The target is a bacterial GIY-YIG nuclease family protein.

Target sequence: MKITWKRCFTYKDACDYTGVIYLHEWDEKPFYWGKAHNSFFGGHQRKHNTNKMSGRYNSGYSHWIEGCLRHGASLYIGELDTEALNSINEVENYLMSTYASEMNKKKSIFKELNLLHEGEIPKSIIRYIN

Starting nanobody, numbered sequentially along the chain: QVQLVETGGGSVQAGDSLTLSCAASERISNIPILGWYRQVPGKEREPVAALFVKYGITNYADSVEGRFTISRDNAKNTMYLRMSSLKPEDTAVYYCAALGLSSSNQLKLYWGQGTQVTVSS

Co-folded model of the target and the binder:
Amino acid sequence: MKITWKRCFTYKDACDYTGVIYLHEWDEKPFYWGKAHNSFFGGHQRKHNTNKMSGRYNSGYSHWIEGCLRHGASLYIGELDTEALNSINEVENYLMSTYASEMNKKKSIFKELNLLHEGEIPKSIIRYIN
Amino acid sequence: QVQLVETGGGSVQAGDSLTLSCAASERISNIPILGWYRQVPGKEREPVAALFVKYGITNYADSVEGRFTISRDNAKNTMYLRMSSLKPEDTAVYYCAALGLSSSNQLKLYWGQGTQVTVSS
Repeated sequence: MKITWKRCFTYKDACDYTGVIYLHEWDEKPFYWGKAHNSFFGGHQRKHNTNKMSGRYNSGYSHWIEGCLRHGASLYIGELDTEALNSINEVENYLMSTYASEMNKKKSIFKELNLLHEGEIPKSIIRYIN
Repeated sequence: QVQLVETGGGSVQAGDSLTLSCAASERISNIPILGWYRQVPGKEREPVAALFVKYGITNYADSVEGRFTISRDNAKNTMYLRMSSLKPEDTAVYYCAALGLSSSNQLKLYWGQGTQVTVSS
């Protein structure tokens, strides 16, 4: 399984991705782990009628992301290979349980994964990967 | 679940000051990001101010910077927006907001019901 990381500097850099893991960092520590499987980042609905995407996103969420980024937070998007994408829930649970965040509740049951990290690896986890 | 209740809205004259209050059902010291938003009828809800609680950092919309101050009182479990030098264009419904976790471990914005602020010239 492979994850390829990209650092995002704006909400717009991230908002059109699907099939990704994302990490909000604050003070070089994990703040929040999430995923966007069949929806865009932030879970907005499609405007056309071919798909309905549910989500928690609204205009307030994008403003909070931009405010955080302006004040020293970081946002990373992790693109998944086919194997990892087919197991995205297990990948998310593995990451949030292995690299504790301020916001996420730790999962008591998660599957250990052999996950290869590439690209702009988040500063909050890079020292544990080597 | 975070429940939020705004108070302190009203009608004032241009140049006046007004302070909004937001009471929270959860400990605000445990909420990473607190904020104020406003909405003019027919427009999208827009950010006014945010407080990044852990770091004590504030962020303001350009249109209110230097006039508005976000603050909190942990003992009263209340967030504030002090608005000075009010202008007619500040007329809106003001909402307090909190960034918390849903029951499904997902990041979510929680909103108050809103309070009307009207500024006459």

Every structure and effect on binding described here is a computed prediction rather than a measurement.

## Variant 1: A97L, L101D, Q106S

What do A97L, L101D and Q106S do to the binder's CDR3?

Prediction: The effect is negative, so the starting design remains the running best. Originally, L101 rests against target Y32 and M103, while A97 and Q106 only graze the target. The variant cannot be placed reliably. Putting a charge against nonpolar side chains may be costly, but any of the edits could be responsible.

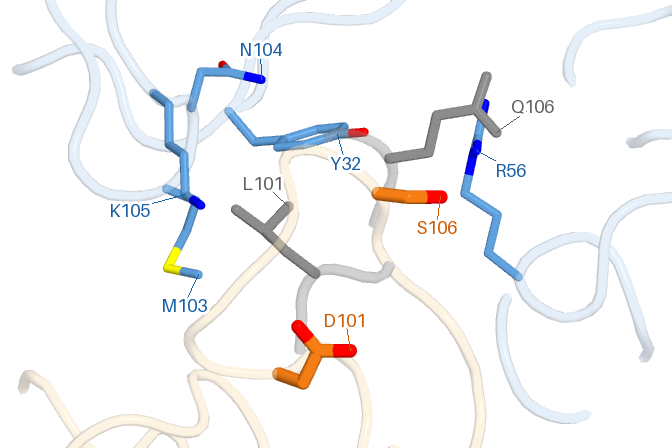
Q106S and L101D, with old side chains gray, new ones orange, and target Y32, R56 and M103 blue. Throughout, dashed lines are the polar contacts of just the one model drawn; the text goes by what most predictions agree on, which may be fewer bonds.

## Variant 2: N59T

Does N59T in CDR2 make a difference?

Prediction: The variant comes out level and is set aside. Both small polar side chains contact target H71, apparently doing the same job.

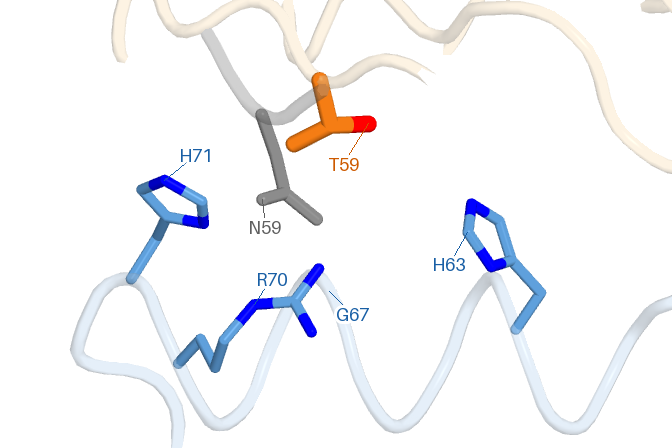
N59T beside target R70 and H71.

## Variant 3: I33L, L101I

What about two isomer swaps, I33L in CDR1 and L101I in CDR3?

Prediction: The pair comes out ahead and joins the running best. Binder residue 33 still meets target W64, and 101 still meets target Y32 and M103. Different branching may improve the fit, but the unchanged contacts do not explain the gain.

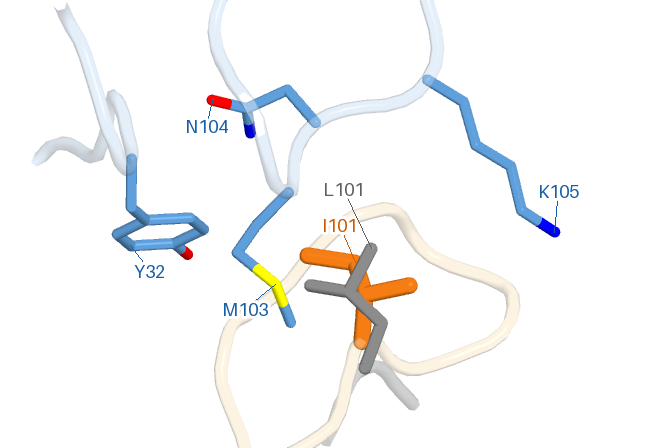
L101I beside target Y32 and M103.

## Variant 4: L33F, L99I, Q106R

How do L33F, L99I and Q106R fare together?

Prediction: Their effect is positive, and all three carry forward. F33 keeps the contact with target W64, now pairing two aromatic side chains. In CDR3, I99 retains target W64 but loses F31, and R106 brings a positive charge near the target's positive K35. The larger ring surface is a plausible benefit, though this variant does not isolate it.

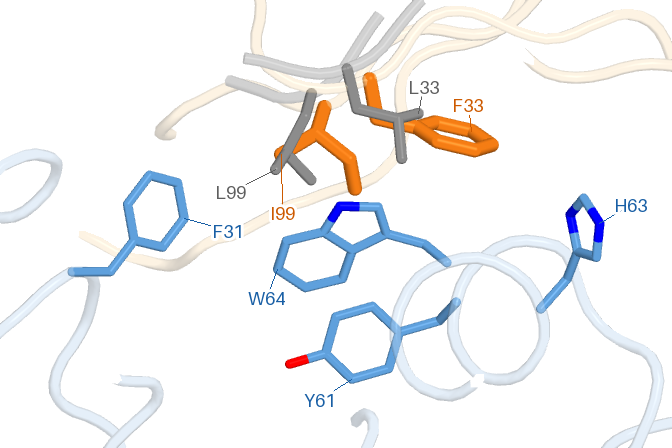
L99I and L33F near target F31 and W64.

## Variant 5: K54I, R106I

What if K54I and R106I replace two positive charges with hydrocarbon?

Prediction: Little changes, and neither edit is kept. Binder residue 54 trades a faint contact with target E102 for packing against W26 and F31, while 106 no longer puts a like charge near target K35. Binder Y55 and N105 also gain contacts, yet the additions bring no net advantage.

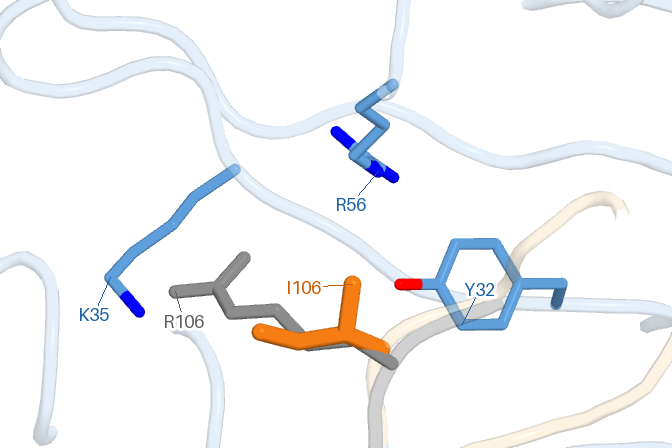
R106I near target Y32, K35 and R56.

## Variant 6: I99M, R106T

How does CDR3 respond to I99M and R106T?

Prediction: The result is a tie, leaving the running best unchanged. The longer, flexible M99 reaches target Y61 as well as W64, and the neutral T106 just brushes target Y32. Again, an extra contact and one less charge make no clear difference.

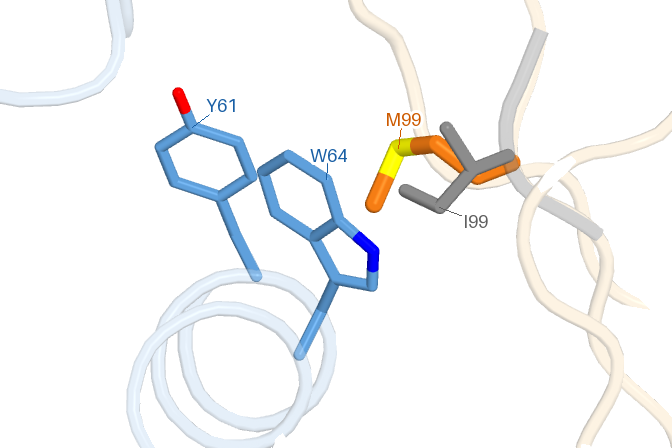
I99M with target Y61 and W64.

## Variant 7: I101V, N105S

What happens when I101V and N105S shorten two CDR3 side chains?

Prediction: This variant comes out behind and is dropped. V101 keeps target M103 but loses Y32. Binder N105 lies against target N104 and K105 and hydrogen bonds to the latter's backbone, whereas serine only skims them. Lost reach at either position could explain the setback.

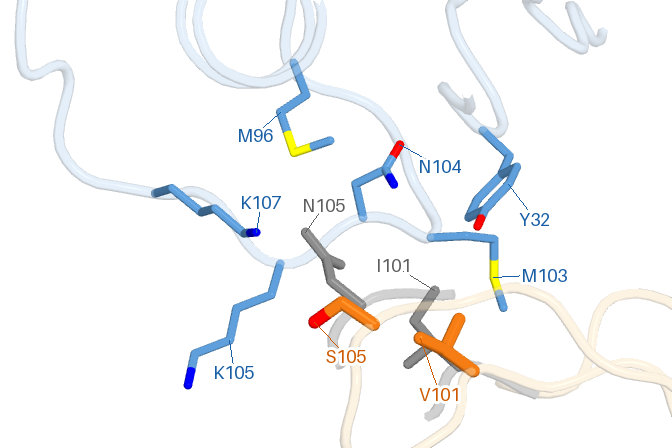
N105S and I101V near target Y32, M103, N104 and K105.

## Variant 8: R106Q

Does restoring glutamine with R106Q matter?

Prediction: The effect is neutral, so R106 stays. Glutamine removes the like charge near target K35 and makes only glancing contact with target Y32. This suggests that Q106R contributes little to variant 4's gain.

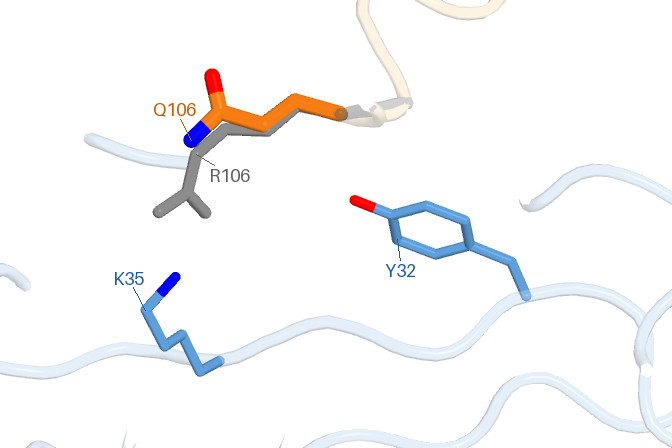
R106Q near target Y32 and K35.

## Variant 9: F52R, K54R

What do F52R and K54R do in CDR2?

Prediction: They come out far ahead, making a new running best. F52 sits against target W64, G67 and C68. In a shifted pose, R52 instead lies along target W26 and F31 and forms salt bridges with D27 and E102. Arginine seems suited to this patch, offering a long stem to the rings and a charged tip to the acids.

R54, like the lysine before it, has little contact. Elsewhere, binder F33 gains target W26, the L109 backbone hydrogen bonds to target Y61, and I57 loses target H71. The salt bridges are a likely benefit, but both edits and the pose change together.

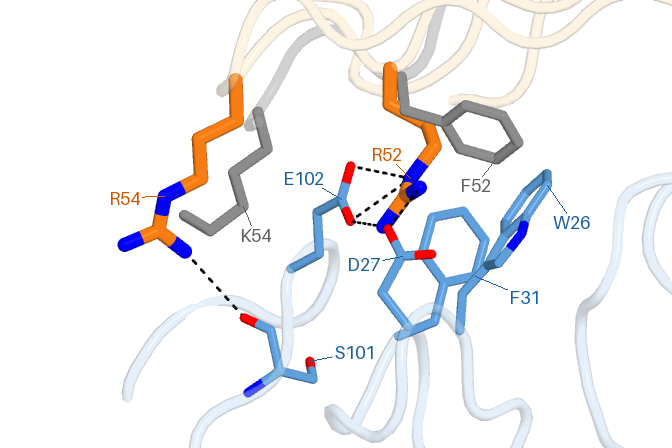
F52R and K54R with target W26, D27, F31 and E102, the old binder laid onto the new pose.

## Variant 10: P32V

What comes of P32V in CDR1?

Prediction: The effect is positive, and V32 is adopted. Both residues touch target M103. Binder N59 gains target W26, while L107 loses backbone hydrogen bonds to target Y32 and R56 and its packing against Y61. Removing proline's backbone constraint may let the loop settle differently, but the contacts offer no clear explanation.

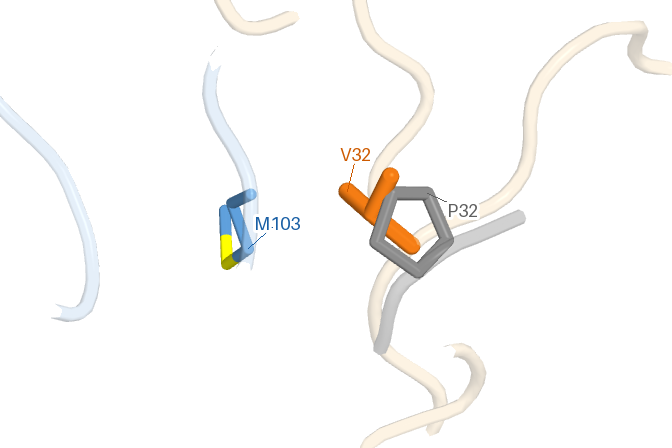
P32V beside target M103.

## Variant 11: R52F, N105G

Where do R52F and N105G leave the design?

Prediction: It falls behind, and both edits are discarded. The pose shifts as F52 returns to target W64 and G67, giving up the salt bridges to D27 and E102. G105 loses hydrogen bonds to target Y32 and K105. Either loss of polar contacts could matter.

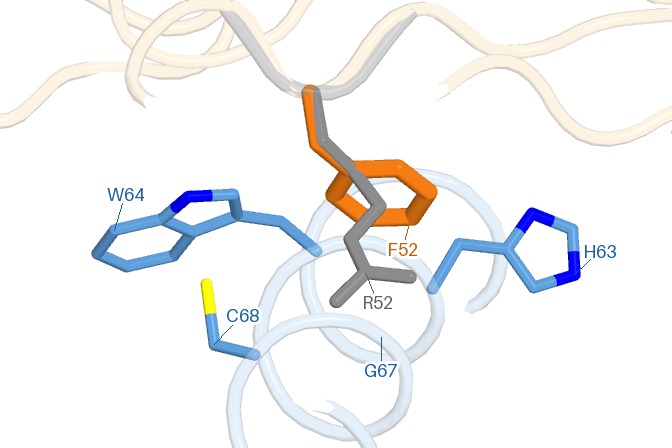
R52F near target W64 and G67, the old binder laid onto the new pose.

## Variant 12: R54Y, S104Q

Do R54Y and S104Q change the picture?

Prediction: The variant draws level and is not kept. In the running best, R54 now hydrogen bonds to the backbone of target S101 and E102, whereas tyrosine merely grazes E102. Q104 loses serine's faint contact with target K107. Neither original side chain appears essential.

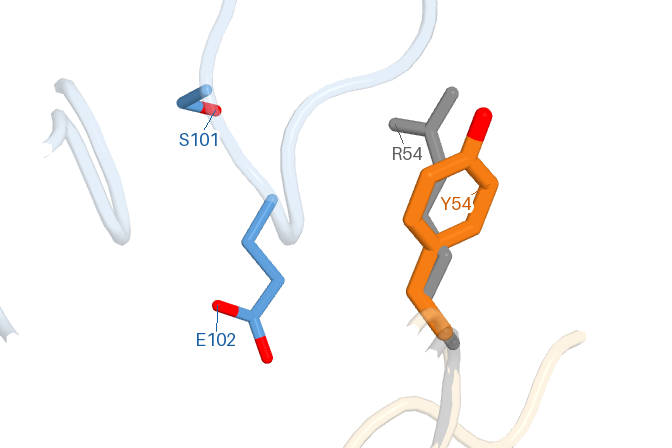
R54Y beside target S101 and E102.

## Variant 13: F33D, K108L

What is the effect of F33D with K108L?

Prediction: It is strongly negative, so the running best stands. F33 nestles against target W26, W64 and C68, while K108 hardly reaches target Y61. The variant has no dependable pose to inspect. Placing a small, charged aspartate in that nonpolar patch is the likelier cause, although K108L cannot be excluded.

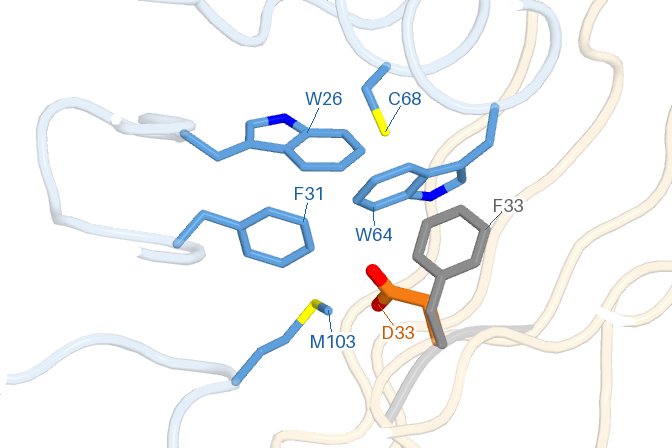
F33D near target W26, W64 and C68, the variant laid onto the earlier design's pose.

## Variant 14: R52Y, L107Q

How does R52Y fare alongside L107Q?

Prediction: The pair comes out far behind and is dropped. In a different pose, Y52 contacts target W64 and G67 and hydrogen bonds to the H63 backbone. Q107 gains a hydrogen bond to target H24 but loses leucine's contact with M103. The new bonds apparently cannot offset the lost salt bridges and altered packing.

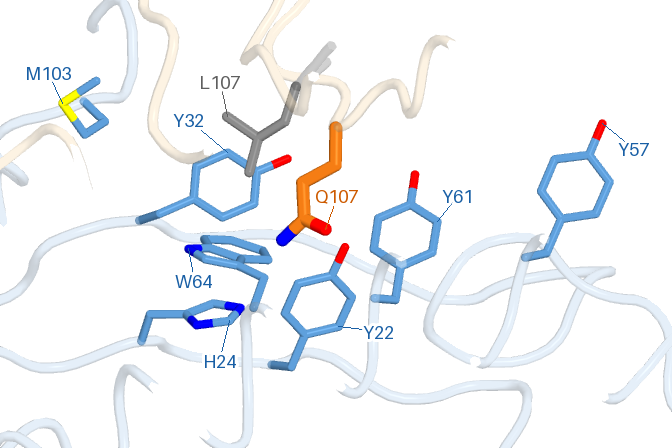
L107Q among target H24, Y32, Y61, W64 and M103.

## Variant 15: I99E

What does I99E do on its own?

Prediction: The effect is large and negative, and I99 stays. Isoleucine presents hydrocarbon to target W64. Glutamate hydrogen bonds to that residue and also reaches target M103, but binder R52, N59 and N105 each lose a contact. Stripping water from a charge in these nonpolar surroundings probably costs more than the hydrogen bond repays.

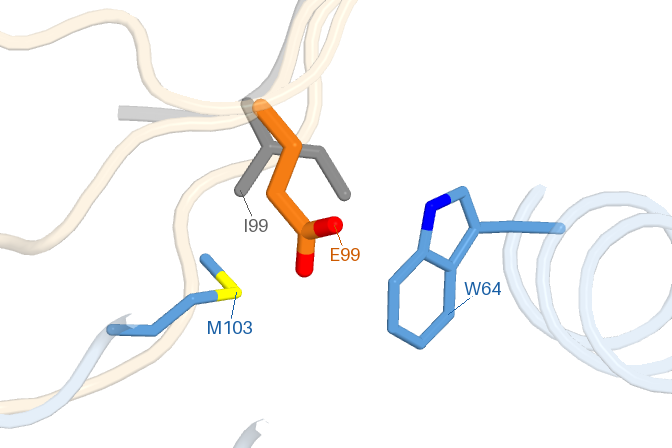
I99E beside target W64 and M103.

## Variant 16: R52W

What happens with R52W alone?

Prediction: The design lands far behind, so R52 is retained. Tryptophan contacts target H63, W64 and G67 in a different pose, hydrogen bonding to the W64 backbone. It cannot form arginine's salt bridges with target D27 and E102. This single edit is the clearest sign that R52 itself matters.

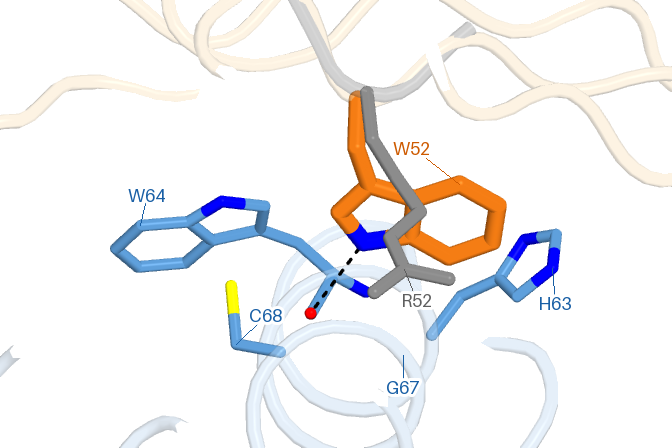
R52W near target H63, W64 and G67, the old binder laid onto the new pose.

## Variant 17: I99L

Does moving a methyl branch with I99L matter?

Prediction: The outcome is essentially unchanged, and I99 remains. Leucine keeps target W64 and adds M103. Alongside the methionine and glutamate variants, this suggests that nonpolar character matters more here than exact shape.

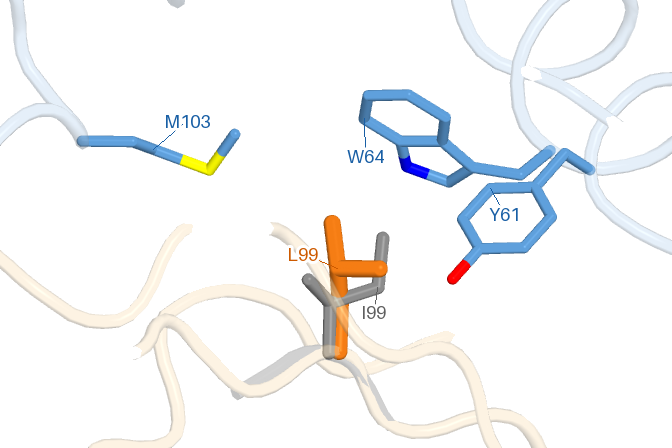
I99L near target Y61, W64 and M103.

## What this target wants

The overall best is variant 10, which comes out far ahead of the start in the prediction and has a confidently modelled interface. It carries P32V, I33F, F52R, K54R, L99I, L101I and Q106R.

Final sequence: QVQLVETGGGSVQAGDSLTLSCAASERISNIVFLGWYRQVPGKEREPVAALRVRYGITNYADSVEGRFTISRDNAKNTMYLRMSSLKPEDTAVYYCAAIGISSSNRLKLYWGQGTQVTVSS

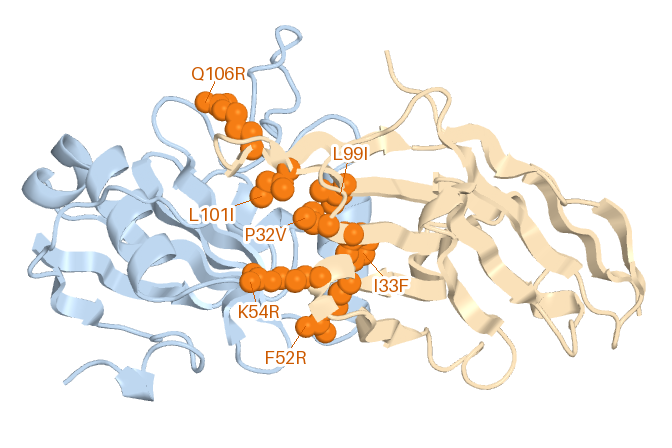
The final complex, with the target pale blue, the binder pale orange and side chains that differ from the start as orange spheres.

The predictions favor nonpolar side chains around target W64, supplied by binder F33, L107 and an isoleucine or leucine at 99. They also favor arginine at binder position 52, where it spans the target's W26 and F31 rings and acidic D27 and E102. Valine is preferred to proline at binder position 32.

Binder I101 and N105 appear useful for packing and hydrogen bonding around target Y32, N104 and K105, though neither is tested alone. Binder positions 54, 59, 104 and 106 look more tolerant.

The predictions disfavor aromatic replacements for R52, shortening 101 and 105 together, and acidic residues at the binder's nonpolar contacts. That last warning is clearest at 99, and rests on combined edits at 33 and 101.